# Reading a nanobody interface, mutant by mutant

The target is an ANTAR domain-containing protein from Nocardia.

Target sequence: MSHRFLHRQVPDLVESRASIEQAKGVLIRIYGISADQAFKVLVWLSQESNTRVRDLAEQLMAELPRLPVAQDTTVAAFDHILLTLHERIPH

Starting nanobody, numbered sequentially rather than by an antibody scheme: QVQLVESGGGLVQAGGSLRLSCAASGNVSRINIAGWYRQTPGSQRELVATIALMGGSSAGNTNYVDSVKGRFTISGDNAKNTVYLQMSSLKPEDTAVYYCNLLVQDRYTGDLGTYWGQGTQVTVSS

In silico complex, binder last:
């Protein structure tokens, strides 16, 4: 009983937090704002639409595949950053 | 500290036009998102229009309640830290107190805060 209950709760909580953090990441990249600012944008939208932040975040992530994709030059720059991240960590 | 000043309300005949302004002053770096709302006595405050200013001006950066589409236009000017509601083809049912609500970036801290205006009366006579 308790193992089954804990397993259900853990996946749901992780999925809920993951969507909010994913949505913040999108806002950070698109608008060049901080993580705290991104969250406050979601909170504003939540309050104005009387909709939970989680639900807005989930919908934002669902809408992303329908938006225009990034430019090729932007993707190429990120490839280089990704391959060299380990060299960019400050000592 | 941020303060909002709403202006541009008043009495106008049906079919007329008004332009509401909502100016943010104080430690304001920019307005990120804004909304105009209206309220009649005994009713809940109603969303009228919203604008996202973080991405600049573009098609799709605004949203309107159906009853005002084609008649009202929301816009923003971050050089003046001001949001506007241009109201045209006004009807008696547009009579209400209009409020702005702004998500404002603080100039000093960079933090975003939510601020409401005091309200401005719009009265449309037949």
């Amino acid at each position: 009983m308790s193992h089954r209950f804990l397993h259900r709760q853990v996946p749901d909580l992780v999925e809920s937090r993951a969507s909010i953090e994913q949505a913040k990441g999108v806002l950070i990249r698109i608008y060049g704002i901080s993580a705290d600012q991104a969250f406050k944008v979601l909170v504003w939208l939540s309050q104005e639409s009387n909709t939970r932040v989680r639900d807005l975040a989930e919908q934002l992530m669902a809408e992303l595949p329908r938006l225009p994709v990034a430019q090729d030059t932007t993707v190429a720059a990120f490839d280089h950053i990704l391959l060299t991240l380990h060299e960019r960590i400050p000592h | 500290q941020v303060q909002l000043v709403e202006s541009g309300g008043g009495l106008v005949q049906a079919g007329g036009s008004l332009r509401l302004s909502c100016a943010a002053s104080g430690n304001v770096s920019r307005i990120n998102i804004a909304g105009w709302y209206r309220q009649t006595p005994g009713s809940q405050r109603e969303l009228v229009a919203t604008i996202a200013l973080m991405g600049g001006s573009s098609a799709g950066n605004t949203n309107y309640v159906d009853s005002v589409k084609g008649r009202f236009t929301i816009s923003g000017d971050n050089a003046k830290n001001t949001v506007y509601l241009q109201m045209s083809s006004l009807k008696p049912e547009d009579t209400a107190v209009y409020y702005c609500n702004l998500l404002v970036q603080d100039r000093y801290t960079g933090d975003l805060g939510t601020y409401w205006g005091q309200g401005t009366q719009v009265t449309v006579s037949s």

Every structure and outcome here is a computer prediction, and none is a measurement of binding.

## 1. G35A and L112N

Q: The nanobody's G35, in CDR1, grazes target W44, while L112, in CDR3, rests against target Q37 and K40. What do G35A and L112N do together?

A: They are predicted to weaken binding greatly, so the starting design remains the running best. No reliable complex emerges. Asparagine may be too short and polar to replace leucine's packing, or alanine may crowd the space near W44.

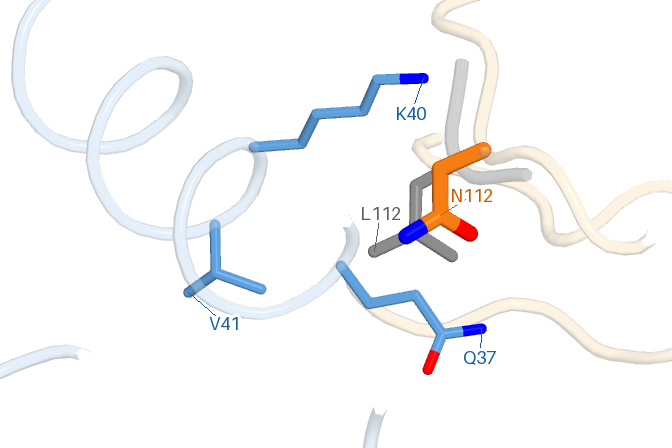
L112N beside target Q37, K40 and V41, with the old side chain gray, the new one orange and target residues blue. Each close-up shows one of several predicted models, with close polar atoms joined by dashes; the text follows the consensus of the predictions, so the two can differ.

## 2. I33L and M54I

Q: Binder I33 lies against target W44, and M54, in CDR2, against target Y31 and V41. How does a mutant with I33L and M54I fare?

A: Predicted binding is about the same, and neither substitution is kept. L33 reaches V41 and L45 as well as W44, while I54 retains methionine's partners. These hydrophobic swaps appear tolerated, but the extra contacts bring no clear gain.

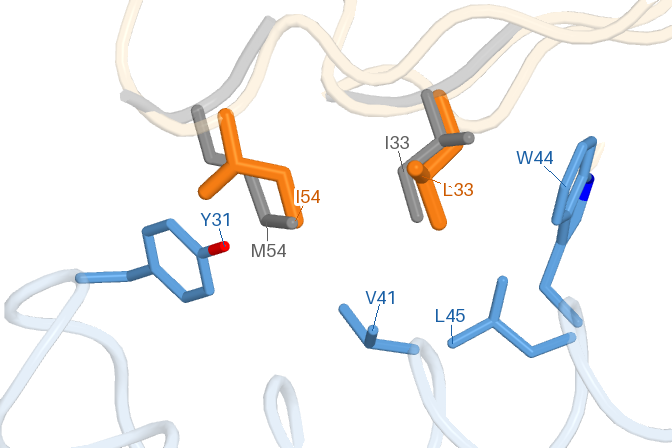
I33L and M54I with target Y31, V41, W44 and L45.

## 3. I33L and G110S

Q: Binder G110, in CDR3, makes a backbone hydrogen bond to target Q37. What if G110S accompanies I33L, at the position that meets W44?

A: This mutant is a better predicted binder and becomes the running best. L33 touches target W44 and L45, and S110 preserves the backbone bond. Leucine may fit the hydrophobic helix surface better, or serine may steady the loop; this pairing cannot separate the two.

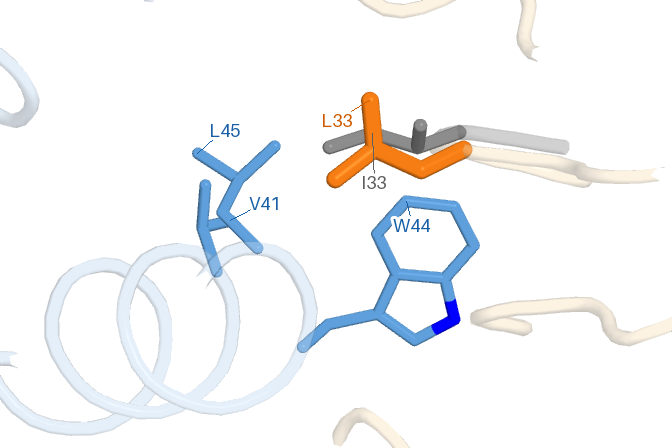
I33L with target V41, W44 and L45.

## 4. L33F, S110G and L112I

Q: Binder L33 contacts target W44 and L45, S110 bonds to Q37 through its backbone, and L112 meets Q37 and K40. What follows from L33F, S110G and L112I?

A: The result is a much poorer predicted binder, and it is set aside. G110 keeps the backbone bond, but F33 trades L45 for V41 and I112 loses K40. Binder M54 also parts from target V41, and binder T114 from W44. A bulkier ring or altered branching may shift how the nanobody sits.

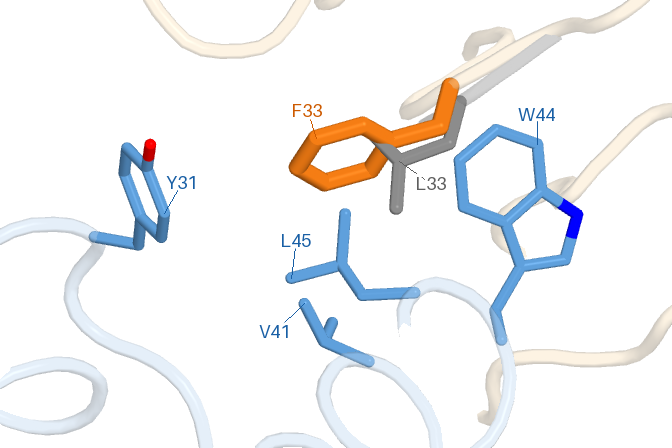
L33F with target Y31, V41, W44 and L45.

## 5. L33Y, N101E and L112I

Q: Binder N101, in CDR3, lies against target W44 and hydrogen-bonds to it. What happens when N101E joins L33Y, beside W44 and L45, and L112I, beside Q37 and K40?

A: Predicted binding weakens sharply, and the running best stands. The complex is too uncertain to assign contacts. Glutamate could put an unwelcome charge against the tryptophan ring, though either other substitution could be responsible.

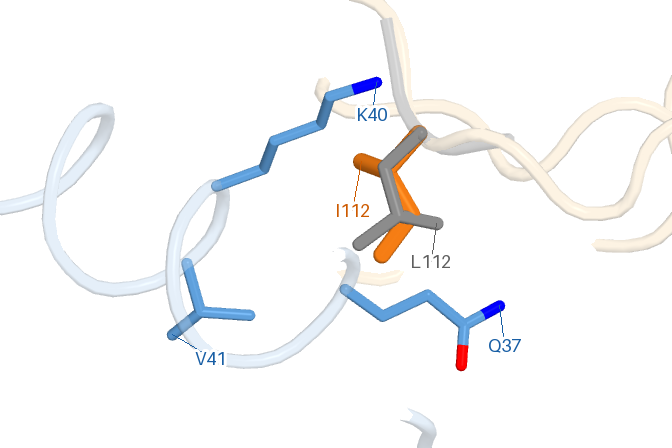
L112I laid onto the earlier design's pose, with target Q37, K40 and V41.

## 6. L33Y, G35N and L112G

Q: Binder L33 covers target W44 and L45, G35 skims W44, and L112 leans on Q37 and K40. What is the effect of L33Y, G35N and L112G?

A: The trio is predicted to weaken binding severely and is dropped. With no dependable arrangement to inspect, one can only infer that added bulk near W44, or removal of the side chain at 112, spoils the fit.

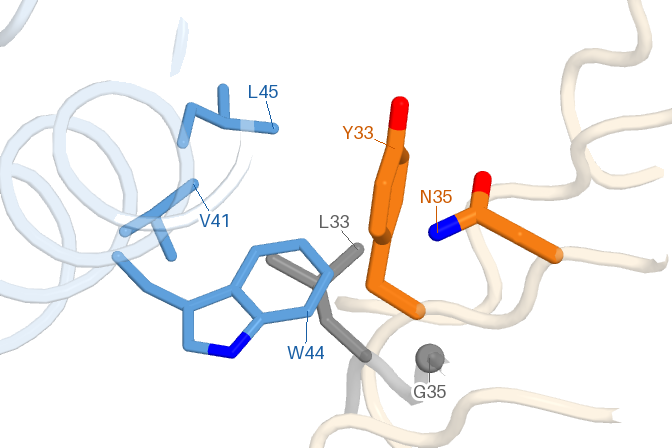
L33Y and G35N with target V41, W44 and L45.

## 7. G55A, S110Y and L112Y

Q: Binder G55, in CDR2, brushes target Y31; the S110 backbone bonds to Q37; and L112 contacts Q37 and K40. How do G55A, S110Y and L112Y compare with the running best?

A: They make a far poorer predicted binder, with no trustworthy placement, and are discarded. The tyrosines may be too large for CDR3's approach to the helix, while alanine could restrict a bend in CDR2.

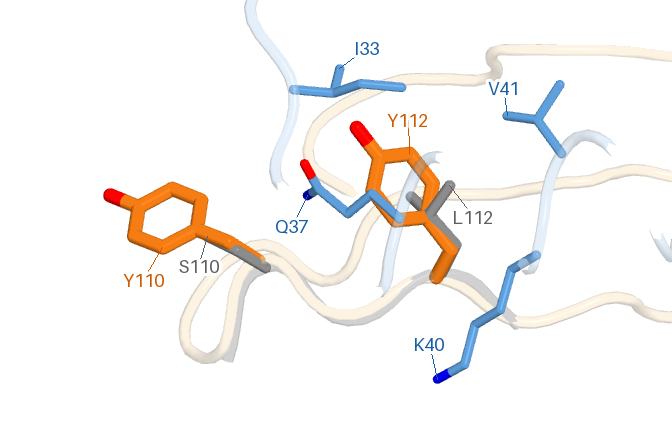
L112Y and S110Y laid onto the earlier design's pose, with target I33, Q37, K40 and V41.

## 8. L33V and M54F

Q: Binder L33 sits on target W44 and L45, and M54 on Y31 and V41. What comes of shortening one with L33V and enlarging the other with M54F?

A: Binding is predicted to weaken greatly, so neither is carried forward. The partners have no convincing docked arrangement. Both positions stay hydrophobic, which suggests shape matters: valine may fall short, or phenylalanine's rigid ring may not fit.

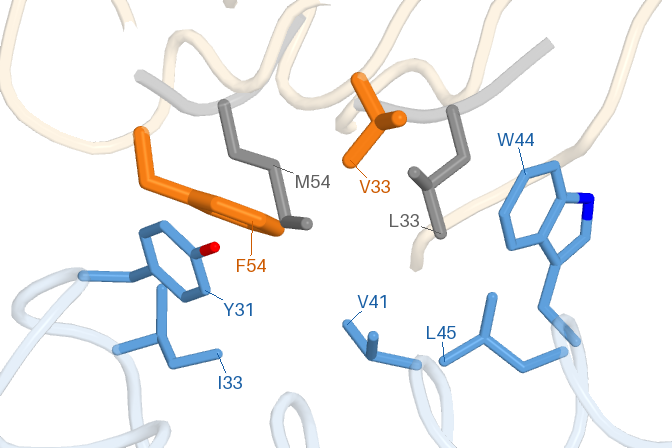
M54F and L33V with target Y31, I33, V41, W44 and L45.

## 9. A34G

Q: Binder A34, in CDR1, has only glancing contact with target W44. What does removing its methyl group with A34G do?

A: Predicted binding hardly moves, and alanine stays. G34 still grazes W44, and binder M54 picks up contact with target I33. The methyl group seems to contribute little.

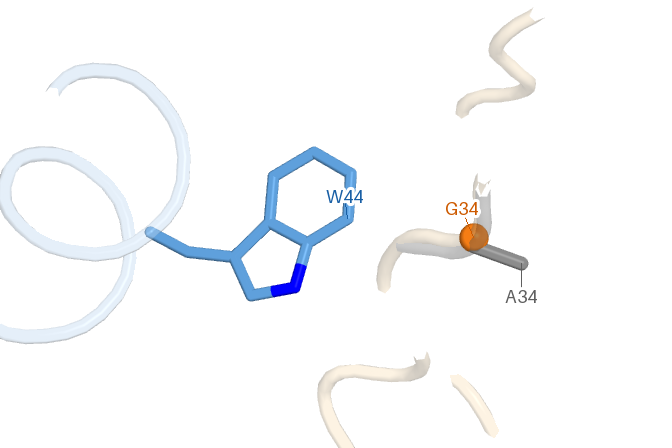
A34G with target W44.

## 10. N32F

Q: Binder N32, in CDR1, has no consistent contact with the target. What happens with the aromatic substitution N32F?

A: It is predicted to strengthen binding, and this mutant becomes the running best. F32 settles against target I33, a loop residue, and binder L33 adds contact with V41. The ring probably extends the hydrophobic interface, enough to offset binder D111 now lying near the similarly charged target D36.

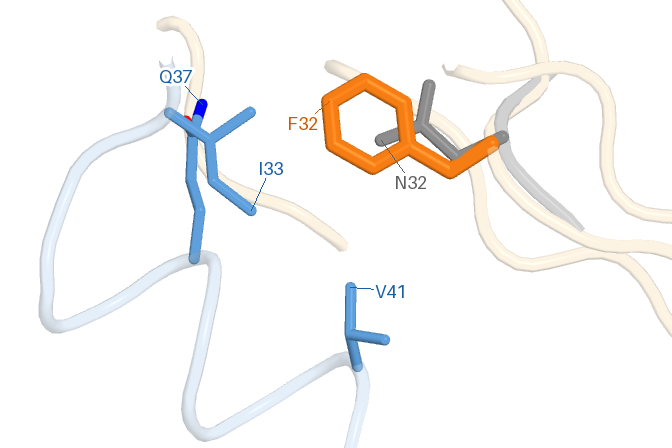
N32F with target I33, Q37 and V41.

## 11. L33Y, A34G and L103V

Q: Binder L33 now meets target V41, W44 and L45, A34 skims W44, and L103, in CDR3, presses on V41 and W44. What do L33Y, A34G and L103V yield?

A: A much poorer predicted binder results, with no reliable binding geometry, and it is not kept. Since A34G alone was neutral earlier, the likelier causes are tyrosine's bulk at 33 or valine's shorter reach at 103.

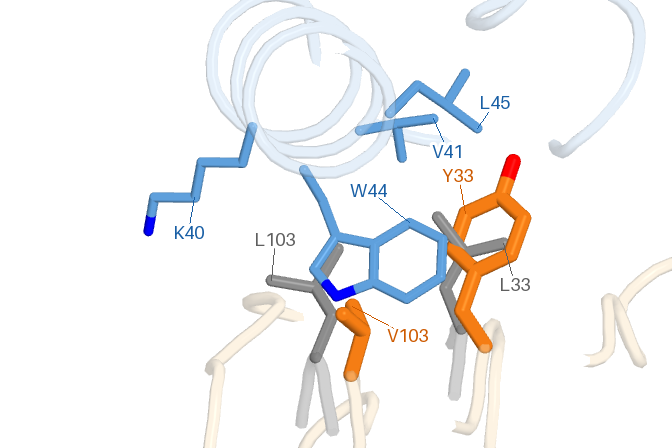
L33Y and L103V with target K40, V41, W44 and L45.

## 12. A34R, N101Y and Q105L

Q: Binder A34 lightly touches target W44, N101 rests against it, and Q105, in CDR3, just reaches Q37. How does the combination A34R, N101Y and Q105L fare?

A: It is predicted to weaken binding drastically, leaving the running best in place. The modelled complex is unreliable. Arginine and tyrosine might overfill the space around W44, though a role for Q105L cannot be excluded.

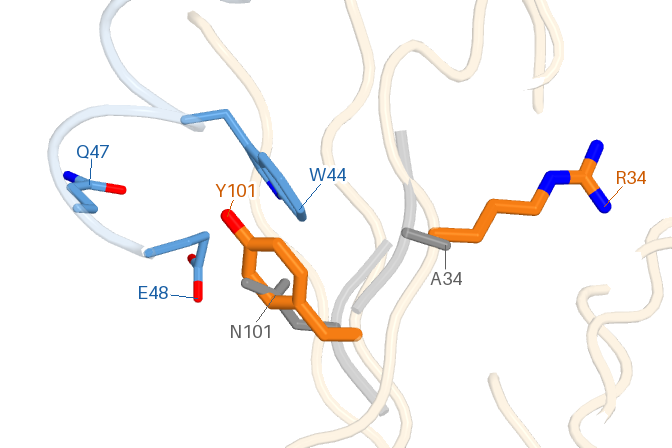
N101Y and A34R laid onto the earlier design's pose, with target W44, Q47 and E48.

## 13. S110G

Q: Binder S110 hydrogen-bonds to target Q37 through its backbone. What happens when S110G alone restores the original glycine?

A: Predicted binding is essentially unchanged, and serine is retained. Glycine makes the same bond, which needs no side chain. This hints that I33L mattered more in mutant 3, and that S110G was not the main problem in mutant 4, although both lacked F32.

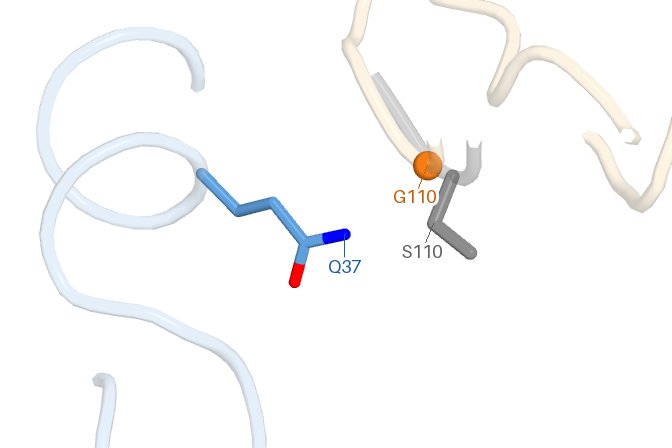
S110G with target Q37.

## 14. N101M and L103V

Q: Binder N101 contacts target W44, and L103 spans V41 and W44. What is the effect of N101M with L103V?

A: This mutant is a far poorer predicted binder and is passed over. It finds no credible position on the target. Methionine may fit badly where the compact, polar asparagine sat, or valine may leave a gap against the helix.

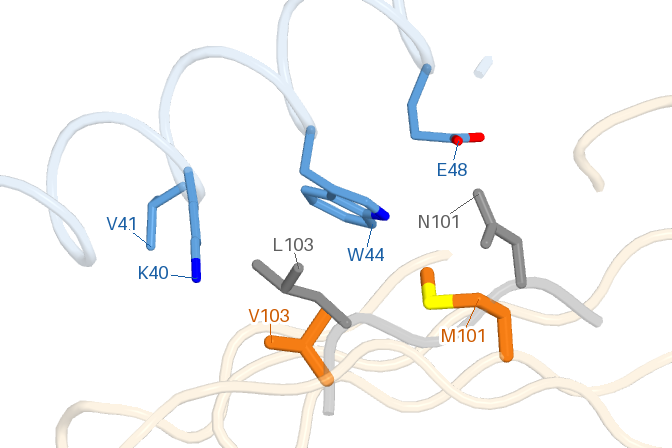
N101M and L103V with target K40, V41, W44 and E48.

## 15. A34G

Q: Binder A34 still only brushes target W44. What does A34G do now that F32 is present?

A: Again, predicted binding is about level, and the running best keeps alanine. G34 makes the same faint contact, suggesting that either small residue suits this spot.

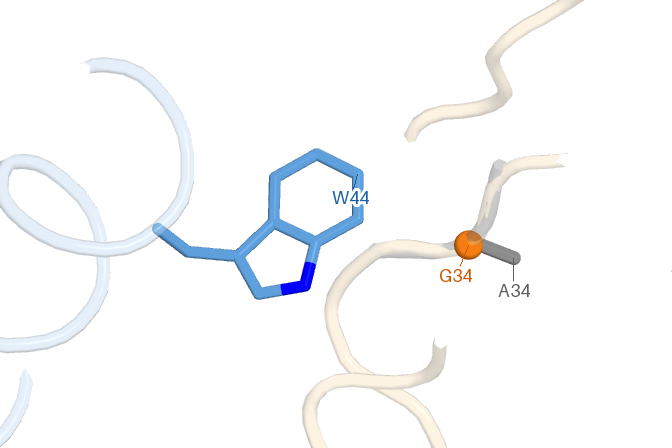
A34G next to target W44.

## 16. F32Y, L33E and G35Y

Q: Binder F32 lies on target I33, binder L33 on V41, W44 and L45, and G35 at the edge of W44. What follows from F32Y, L33E and G35Y?

A: Predicted binding weakens greatly, and none is adopted. No complex can be placed with confidence. Burying glutamate on a hydrophobic patch is a plausible cost, as is replacing glycine with a large ring; F32Y's own effect is unknown.

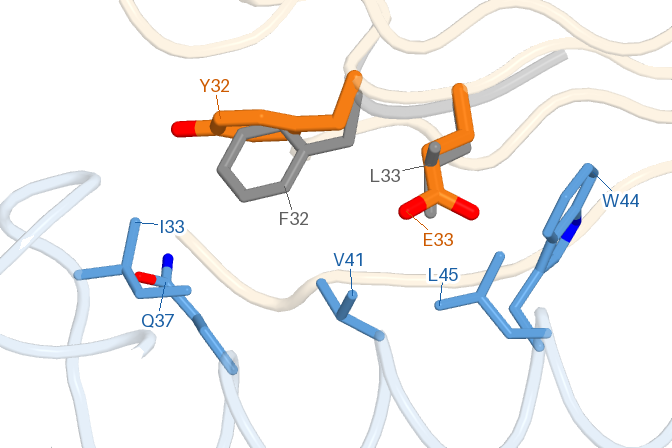
L33E and F32Y laid onto the earlier design's pose, with target I33, Q37, V41, W44 and L45.

## 17. T50S, A52N and M54I

Q: In the binder's CDR2, T50 grazes target W44, A52 has no lasting contact, and M54 lies against Y31 and V41. What do T50S, A52N and M54I do?

A: Together they give a better predicted binder, which becomes the running best. S50 hydrogen-bonds to target E48 and N52 to target Y31, while I54 keeps Y31 and V41. In the binder's framework, L47 gains contact with E48 as Y37 loses its packing and hydrogen bond there. Binder D111 is also no longer close to target D36. The new polar pairings may explain the gain, but no substitution can be credited alone.

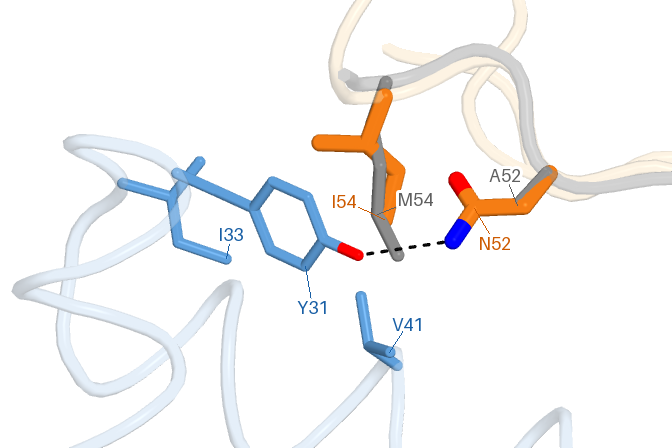
M54I and A52N with target Y31, I33 and V41.

## What this target wants from a binder

The best design overall is mutant 17, carrying N32F, I33L, T50S, A52N, M54I and G110S. It is a much better predicted binder than the start, with a confidently modelled interface.

Final sequence: QVQLVESGGGLVQAGGSLRLSCAASGNVSRIFLAGWYRQTPGSQRELVASINLIGGSSAGNTNYVDSVKGRFTISGDNAKNTVYLQMSSLKPEDTAVYYCNLLVQDRYTSDLGTYWGQGTQVTVSS

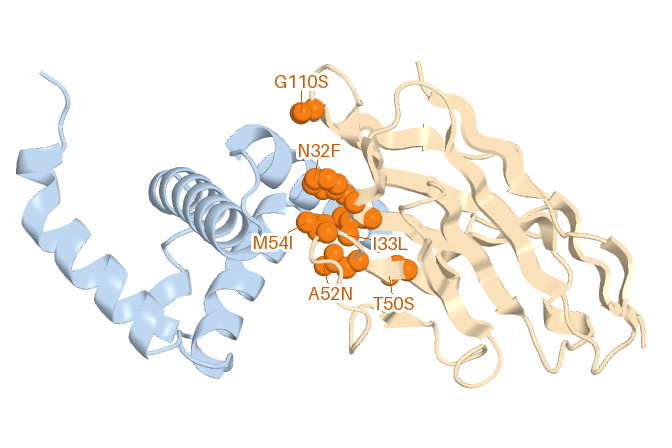
The whole final complex, with the target pale blue, the binder pale orange and side chains that differ from the start as orange spheres.

The predictions favor medium-sized aliphatic side chains over the target's V41, W44, L45 and Y31: leucine at binder positions 33 and 103, and isoleucine or methionine at 54. Phenylalanine at binder 32 extends this cover to target I33 and is the only gain traced to a single substitution. Leucine at 112 serves target Q37 and K40.

Around that core, they favor compact polar residues: binder S50 for target E48, N52 for Y31 and N101 for W44. Binder 110 bonds to Q37 through its backbone and accepts serine or glycine, while 34 accepts alanine or glycine.

They disfavor mutants with aromatic, charged or shorter residues at binder 33, an aromatic at 54, or any tested replacement of G35, N101, L103 or L112. Those substitutions all came in combinations, so each is a caution rather than a proven cause.